# Reading a Nanobody Interface on a Sigma-70 Region 2 Domain

The target is an RNA polymerase sigma-70 region 2 domain-containing protein, and the chain used here may be only one domain of it. Sigma factors of this family help bacterial RNA polymerase recognize promoters. The binder is a nanobody, whose three loops, CDR1, CDR2 and CDR3, do most of the touching. Structures and verdicts alike are computed: each call on binding rests on how a predicted complex looks, not on an experiment.

Target sequence: MAHHVKNKDLREEIIICKEQDKLTDKALDMFMVMAEKFSNKLTYVYPEDKEDCISFAVMDCYQYWRGYDPEKSQNAFAYYTQIIKNGFAKGWRRLYGNMPKSSKISISQHSIYNL

Starting binder sequence: QVQLVESGGGLVQAGGSLRLSCAASGIDFSDYEMAWYRQDPGKQRALVARIDLYGLIKYDDSVKGRFTISRDNAKNTVHLQMNSLKPEDTAVYYCNAYDEDTDRDYWGQGTQVTVSS

This is the structural model for those sequences.
């Protein structure tokens, strides 16, 4: 199991990505690890829904990664986890947003509804 | 070495507010799950509020709507805003940092909160 992506390591890798104006494979792998670890904190109706939400989150990281400014903030981790959380919220709404309120599934202590 | 230092405790009348702060040296809060615990005499420490690495928050039911945990990334500090304080909120409050990869906890020294009626 991959360890937590350390904030310092992520920040340094994003700086490299900005210098070359392209995500490195390492940065993409870091986004994947972060999304997978976040996904494990939530519950899902079906197993494949987890992978769908991970995909939305990683694709959003790929699309919006340039928005982090290392000169204004030292906390790269928080920046990209916010993108990941938003991606999961988008995935949840796409998967379950049309369900009647009475039929929506009770989520564990960490609910995607509270994003 | 890792140190957590709480501040902001004190004596306040019921209905009042306090803001607890926790500052760290030796760690980057971005890498840790942060929490506030309280301890009553003769009892185990009990969770008051927790904020994980991803910003997911959990509150004890007795403080929901009155207390707010937050993280200040620019200052590497964690706060507990305590509003609408009651005498039963009187306790020693501890800051906690938890590393899930190593299963290691770090604790501050505690700060006393006393709420008078």
């Amino acid at each position: 199991m991959a360890h937590h992506v350390k904030n310092k390591d992520l920040r340094e890798e994003i700086i490299i990505c900005k210098e070359q104006d392209k995500l490195t494979d390492k940065a993409l792998d870091m986004f994947m690890v972060m999304a997978e670890k976040f996904s494990n904190k939530l519950t899902y109706v079906y197993p494949e829904d987890k992978e769908d939400c991970i995909s939305f989150a990683v694709m959003d990281c790929y699309q919006y990664w340039r928005g982090y400014d290392p000169e204004k903030s030292q906390n790269a981790f928080a920046y990209y986890t916010q993108i990941i959380k938003n991606g999961f919220a988008k995935g949840w709404r796409r998967l379950y947003g049309n369900m009647p309120k009475s039929s929506k599934i009770s989520i564990s202590q960490h609910s995607i509804y509270n994003l | 070495q890792v140190q957590l230092v709480e501040s902001g405790g004190g004596l306040v009348q019921a209905g009042g507010s306090l803001r607890l702060s926790c500052a760290a040296s030796g760690i980057d809060f971005s890498d840790y799950e942060m929490a506030w615990y309280r301890q009553d005499p003769g009892k185990q420490r009990a969770l008051v509020a927790r904020i994980d690495l991803y910003g997911l928050i959990k509150y004890d039911d007795s403080v929901k709507g009155r207390f707010t945990i937050s993280r200040d990334n620019a200052k590497n500090t964690v706060h507990l805003q305590m509003n609408s304080l009651k005498p039963e909120d009187t306790a020693v409050y501890y800051c906690n940092a938890y590393d899930e990869d190593t299963d290691r906890d770090y604790w501050g020294q505690g700060t006393q909160v006393t709420v008078s009626s």

Both chains are numbered sequentially. The target's site combines a flexible stretch around His4, Val5, Lys6 and Asn7 with helices offering Phe38, Lys41 and Phe77. It is thus both positively charged and greasy. In the starting model, the binder's Asp28 and Asp31 (CDR1) meet the flexible stretch, Asp52 (CDR2) pairs with Lys41, and Tyr54 and Leu56 (CDR2) cover the helices. The starting design is the first running best.

## CDR1 and CDR2, with a Position in CDR3

Take Asp28Gly in CDR1 and Leu56Asp in CDR2. Is this variant expected to keep, gain or lose binding to the target?

Prediction: likely to lose binding, by a wide margin. Asp28 had hydrogen-bonded to the target's Asn7, and Leu56 had packed against Phe38 and Lys41. The new model gives no reliable placement for either replacement. Glycine has no side chain to bond with, and aspartate is probably a poor partner for Phe38. The running best stands.

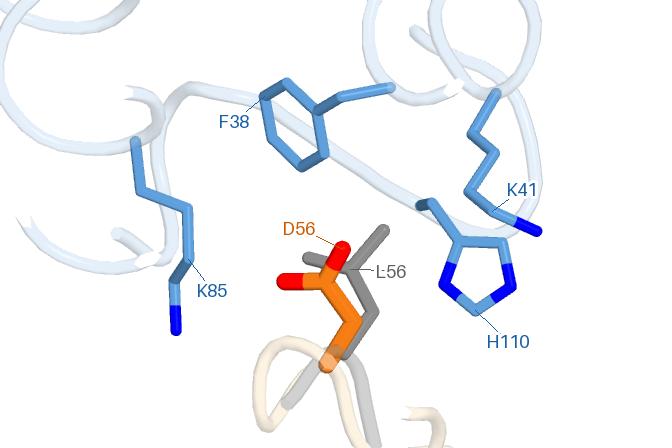
Close-up of Leu56Asp laid onto the earlier design's pose, with the old side chain gray, the new one orange and target residues Phe38, Lys41, Lys85 and His110 blue. Dashes in these pictures mark polar contacts in a single prediction; the description keeps to bonds found in a majority of the models.

Now Leu53Arg in CDR2 and Asp103Lys in CDR3. Will the target be bound less tightly after these changes?

Prediction: no, far more tightly. Leu53 had packed on the target's His4 and Phe77. Arg53 keeps Phe77 and adds a side-chain hydrogen bond to the backbone of Val5, plausibly because arginine is both long and polar. Position 103 has no steady contact before or after, so its share is unknown. Elsewhere Asp99 gains a salt bridge with Lys6, while Asp31 loses its contacts with His4. Arg53 and Lys103 carry forward in the new running best.

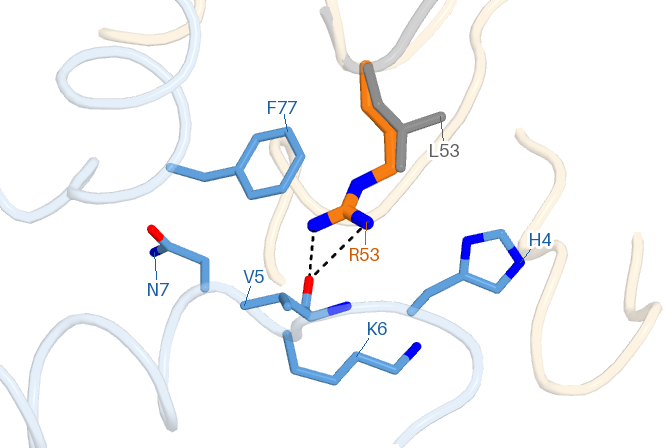
Close-up of Leu53Arg with target residues His4, Val5, Lys6, Asn7 and Phe77.

Next, Asp31Thr in CDR1 with Arg53His in CDR2. Do they improve or worsen binding to the target?

Prediction: they worsen it, by a large step. Asp31 had packed on Lys6 and hydrogen-bonded to the backbone of Asn7; Arg53 had held Val5 and Phe77. The model no longer settles on a dependable arrangement. Threonine lacks the negative charge that suits a lysine neighbor, which may contribute, but the pair is not separated. The running best is unchanged.

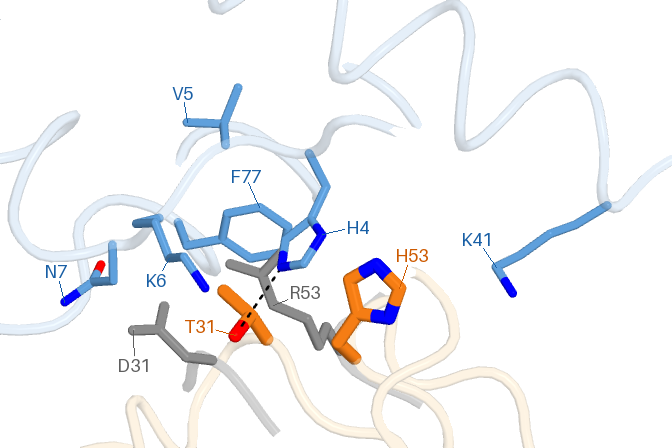
Close-up of Asp31Thr and Arg53His with target residues His4, Val5, Lys6, Asn7, Lys41 and Phe77.

## CDR2 over the Helices

Consider Tyr54Ser and Leu56Val, both in CDR2. Do they leave the binder's affinity intact?

Prediction: no, affinity drops sharply. Tyr54 had packed on Phe38, Lys41, Phe77 and Thr81, with hydrogen bonds to the backbone of Met34 and, from its own backbone, to Lys85. Ser54 keeps only Phe38. Val56 holds Lys41 and Leu115 but loses Phe38. Both new side chains are smaller, which probably leaves the greasy surface less covered. Neither is carried forward.

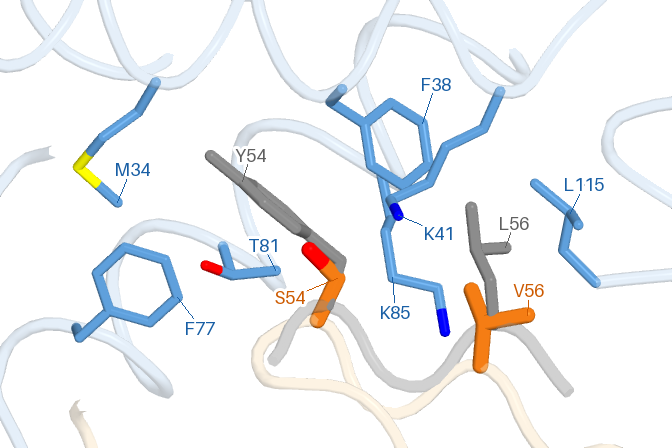
Close-up of Tyr54Ser and Leu56Val with target residues Met34, Phe38, Lys41, Phe77, Thr81, Lys85 and Leu115.

What of Asp28Tyr in CDR1 and Tyr54Trp in CDR2: is the variant expected to keep, gain or lose binding?

Prediction: likely to lose binding, again heavily. Trp54 still covers the helices and even reaches Ile84, but the bond to the Met34 backbone goes. Tyr28 gives up Asn7 for a glancing touch on Lys8. Nearby, Asp52 and Leu56 each lose a packing contact. Tryptophan's extra bulk may disturb its neighbors, though Tyr28 could equally be to blame. The running best holds.

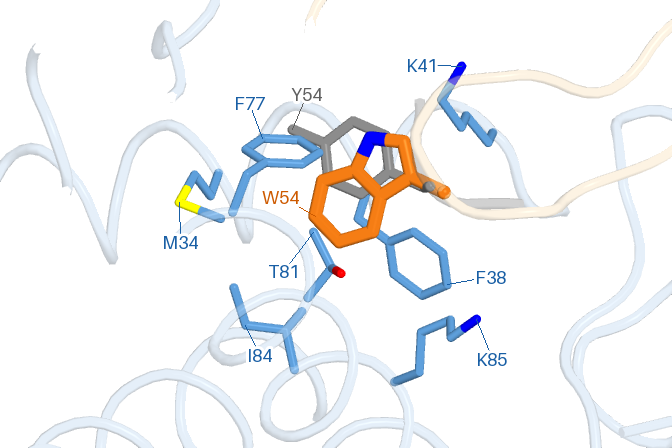
Close-up of Tyr54Trp with target residues Met34, Phe38, Lys41, Phe77, Thr81, Ile84 and Lys85.

Try Tyr54Asp and Leu56Phe, again within CDR2. Will the target be bound less tightly?

Prediction: yes, less tightly, though the drop is not among the largest. Asp54 keeps Phe38 and Thr81 but loses Lys41, Phe77 and both hydrogen bonds. Phe56 keeps all of Leu56's partners and adds Leu42. The contacts point toward position 54, where a small charged group likely suits aromatic neighbors badly, but the two changes came together. Neither is kept.

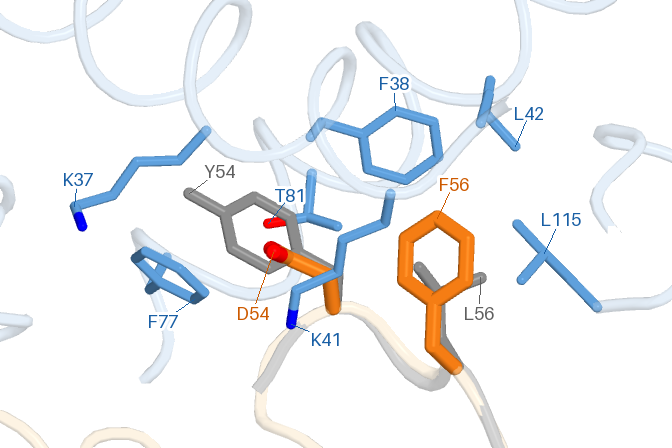
Close-up of Tyr54Asp and Leu56Phe with target residues Lys37, Phe38, Lys41, Leu42, Phe77, Thr81 and Leu115.

Stay in CDR2 for Tyr54Phe and Ile57Asn. Do they improve or worsen binding to the target?

Prediction: they improve it, clearly. Phe54 loses the bond to the Met34 backbone but keeps its packing and its backbone bond to Lys85, and adds Lys37. An aromatic ring without the hydroxyl seems well matched to this largely greasy patch. Position 57 has no steady contact either way, so its part stays open. Ser30 also gains a hydrogen bond to Asn75. Phe54 and Asn57 join the running best.

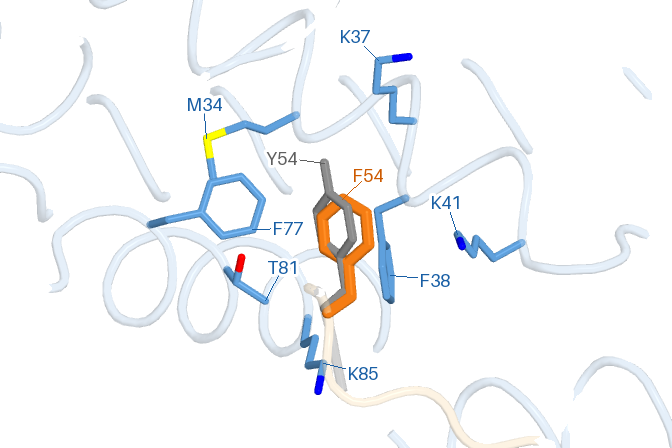
Close-up of Tyr54Phe with target residues Met34, Lys37, Phe38, Lys41, Phe77, Thr81 and Lys85.

## CDR1 and the Acidic Positions

Turn to Ser30Arg and Asp31Leu, neighbors in CDR1. Do they leave the affinity of the binder intact?

Prediction: no, affinity falls a long way. Ser30 had bonded to Asn75, and Asp31 to the Asn7 backbone while packing on Lys6. No trustworthy pose replaces them. Leucine can supply neither the charge nor the hydrogen bond of aspartate, a likely part of the loss. The running best stays.

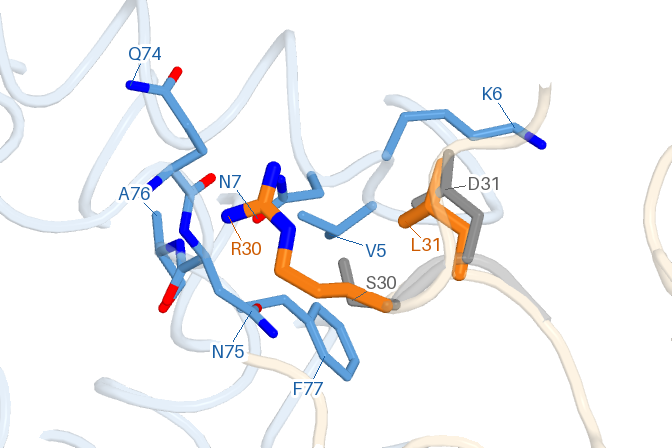
Close-up of Ser30Arg and Asp31Leu laid onto the earlier design's pose, with target residues Val5, Lys6, Asn7, Gln74, Asn75, Ala76 and Phe77.

Here are Asp28Tyr in CDR1 and Asp52Lys in CDR2. Should we expect binding to be kept, gained or lost?

Prediction: likely to be lost, and by a lot. Asp28 had bonded to and packed on Asn7; Asp52 had formed a salt bridge with Lys41. Lys52 would set positive against positive, a plausible source of repulsion. With the pose uncertain, the two effects cannot be divided. Nothing is carried forward.

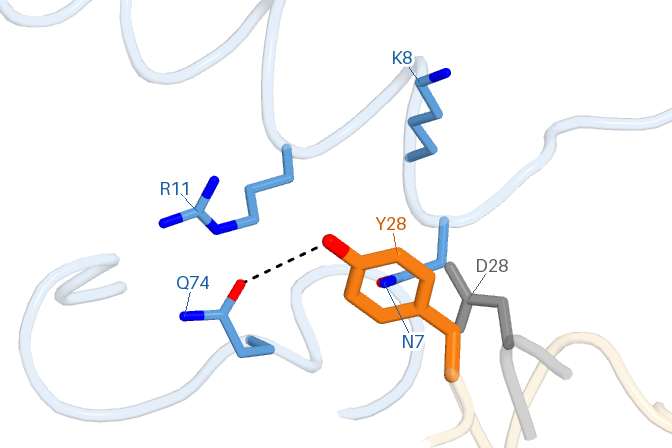
Close-up of Asp28Tyr with target residues Asn7, Lys8, Arg11 and Gln74.

Next come Ser30Lys in CDR1 and Asp99Val in CDR3. Will the target be bound less tightly?

Prediction: yes, much less tightly. Ser30's bond to Asn75 and Asp99's salt bridge with Lys6 both vanish from a model that no longer commits to a binding mode. Valine carries no charge, so it cannot restore that salt bridge. The running best remains.

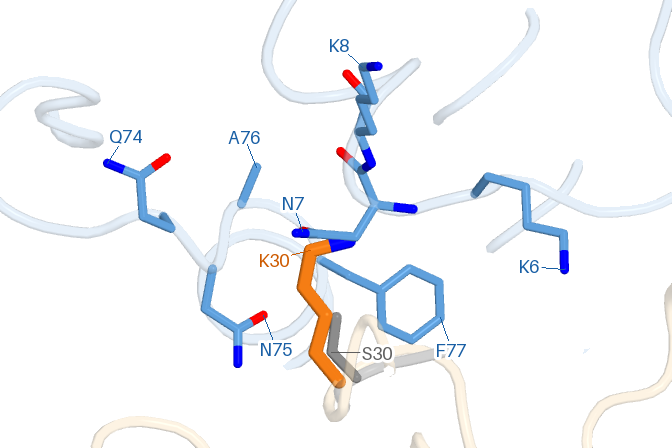
Close-up of Ser30Lys laid onto the earlier design's pose, with target residues Lys6, Asn7, Lys8, Gln74, Asn75, Ala76 and Phe77.

Suppose two aspartates become aromatic: Asp31Trp in CDR1 and Asp52Phe in CDR2. Does binding improve or worsen?

Prediction: it worsens severely. Asp31's contacts with Lys6 and Asn7, and Asp52's salt bridge with Lys41, have no confident successors. Aromatic rings are greasy, but they lack the negative charge that pairs with lysine, which may matter here. Both are dropped.

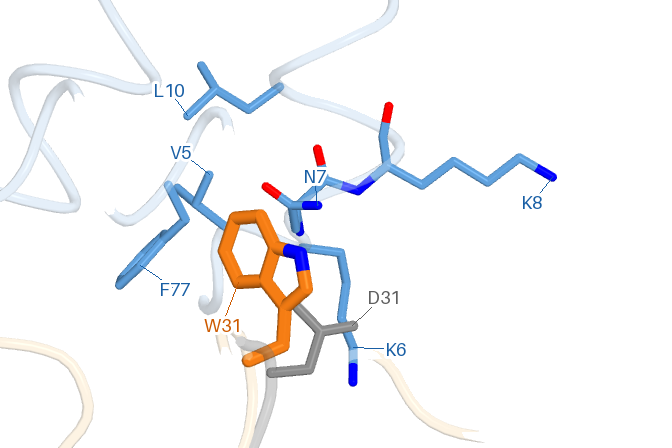
Close-up of Asp31Trp laid onto the earlier design's pose, with target residues Val5, Lys6, Asn7, Lys8, Leu10 and Phe77.

## CDR1 and CDR2 Side by Side

Now two modest swaps: Asp28Asn in CDR1 and Arg53Lys in CDR2. Is the affinity left intact?

Prediction: no, it drops steeply. Asn28 is close in size to aspartate but uncharged; Lys53 keeps arginine's positive charge with a different end group. Even so, the earlier contacts with Asn7, Val5 and Phe77 are not confidently recovered. Both replacements can still hydrogen-bond, so the contacts alone do not explain so large a fall. The running best is untouched.

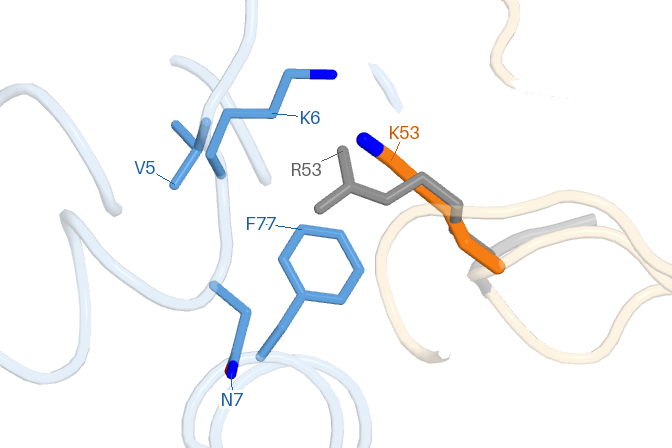
Close-up of Arg53Lys with target residues Val5, Lys6, Asn7 and Phe77.

Then Asp28Lys in CDR1 and Gly55Asn in CDR2. Would this variant keep, gain or lose binding?

Prediction: likely to lose it, very markedly. Asp28 had held Asn7, whereas Gly55 had only skimmed Lys85. Lys28 brings positive charge to a stretch that already holds Lys6 and Lys8, so repulsion is a reasonable suspicion. Asn55's effect is not isolated. Neither is retained.

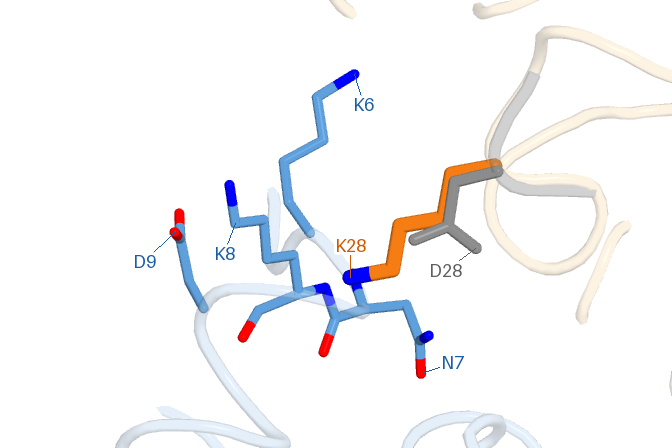
Close-up of Asp28Lys laid onto the earlier design's pose, with target residues Lys6, Asn7, Lys8 and Asp9.

Look at Arg53Tyr in CDR2 and Glu100Gln in CDR3. Is the target bound less tightly as a result?

Prediction: yes, far less tightly. Arg53 had bonded to the Val5 backbone and packed on Phe77; Glu100 had made only marginal contact with His4. Tyrosine is aromatic and polar but lacks arginine's charge, and the model finds it no secure place. Glutamine's share is unknown. The running best persists.

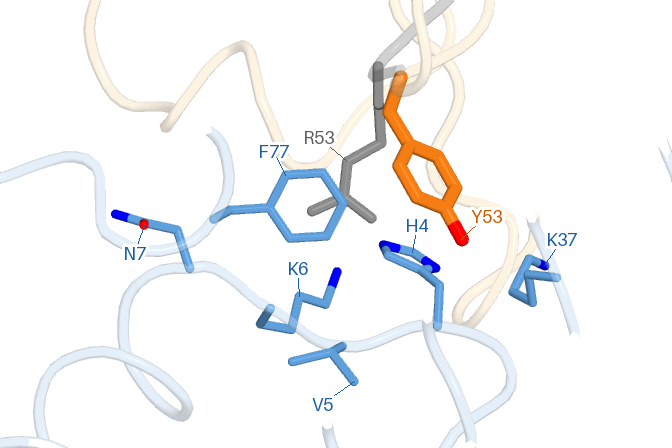
Close-up of Arg53Tyr with target residues His4, Val5, Lys6, Asn7, Lys37 and Phe77.

Asp28Gly in CDR1 now meets Arg53Leu in CDR2, which restores the starting residue at 53. Does this improve or worsen binding?

Prediction: it worsens binding greatly. The hydrogen bonds to Asn7 and to the Val5 backbone lose their side chains, and no convincing pose emerges. Neither glycine nor leucine has a polar side chain to replace them. Since Leu53 was workable in the starting design, it need not be the whole cause. The changes are set aside.

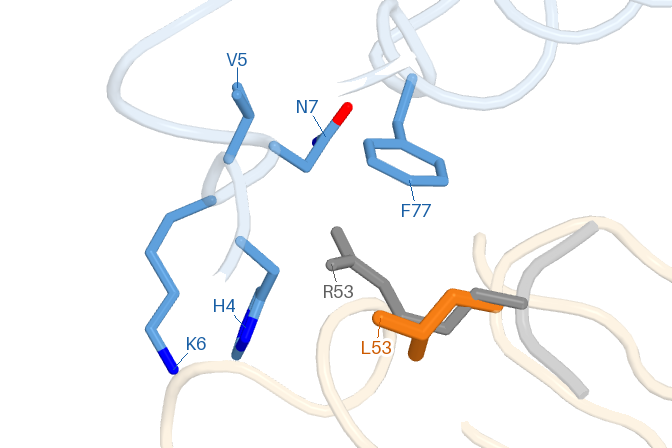
Close-up of Arg53Leu with target residues His4, Val5, Lys6, Asn7 and Phe77.

## The CDR2 Tip, CDR1 and CDR3

Phe54Tyr in CDR2 restores an earlier residue, and Asp99Ser in CDR3 accompanies it. Is affinity left intact?

Prediction: no, it drops dramatically. Tyr54 regains the bond to the Met34 backbone and loses only Lys37. Ser99 has no steady partner, ending the salt bridge with Lys6, and Asp101 loses its packing on His4 and Lys6. An uncharged serine cannot pair with lysine as aspartate does. The contacts therefore point toward CDR3, without proving it. The running best stays put.

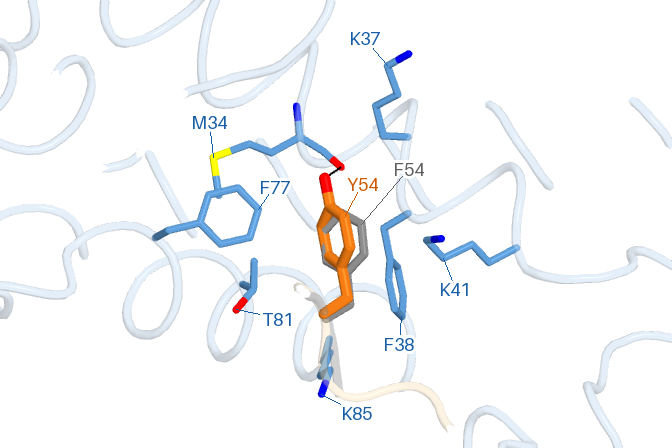
Close-up of Phe54Tyr with target residues Met34, Lys37, Phe38, Lys41, Phe77, Thr81 and Lys85.

Finally, Ser30Thr in CDR1 and Leu56Phe in CDR2. Is binding expected to be kept, gained or lost?

Prediction: likely to be gained, by a clear step. Thr30 trades Ser30's bond to Asn75 for packing on Phe77. Phe56 keeps Phe38 and Lys41 and adds Leu42 and Leu115, perhaps because its larger ring covers more greasy surface. Asn73, in the framework, also gains a backbone hydrogen bond to Asn75. The two contributions are not separated, and both changes carry forward.

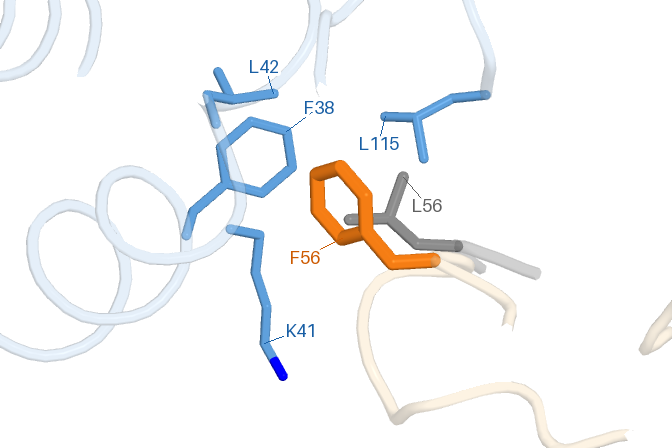
Close-up of Leu56Phe with target residues Phe38, Lys41, Leu42 and Leu115.

This last running best is the overall best, predicted to bind far better than the start. It carries Thr30, Arg53, Phe54, Phe56, Asn57 and Lys103.

Final binder sequence: QVQLVESGGGLVQAGGSLRLSCAASGIDFTDYEMAWYRQDPGKQRALVARIDRFGFNKYDDSVKGRFTISRDNAKNTVHLQMNSLKPEDTAVYYCNAYDEDTKRDYWGQGTQVTVSS

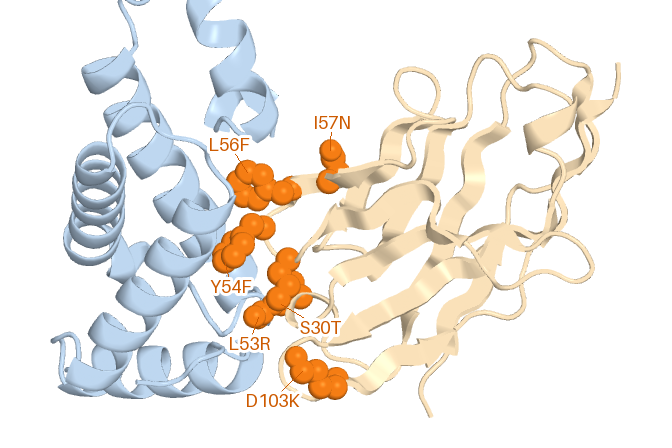
The whole final complex, with the target pale blue, the binder pale orange and the side chains that differ from the start shown as orange spheres.

## What This Target Wants from a Binder

The predictions favor acidic side chains facing the target's lysines: Asp52 toward Lys41, Asp99 and Asp101 toward Lys6, and Asp31 near Lys6 and the Asn7 backbone. Every replacement tried at 31, 52 or 99 came with a large predicted loss, though always alongside another change. Asp28, beside Asn7, shows the same pattern with glycine, tyrosine, asparagine and lysine.

At 53, arginine is favored for joining the Val5 backbone to Phe77; histidine, lysine, tyrosine and leucine all fared worse in its place, each in a pair. At 54, the predictions favor an aromatic ring of moderate size, with phenylalanine in the best design; serine, aspartate and tryptophan all appeared in losing pairs. At 56, a greasy side chain fits, and phenylalanine reaches furthest, but it did not rescue Asp54. At 30, threonine sits in the best design, while arginine and lysine appeared only in losing pairs.

What to avoid, then, is added positive charge near the lysines, lost acids, and small or charged groups over the phenylalanines. The roles of Asn57 and Lys103, which touch nothing steadily, remain unexplained.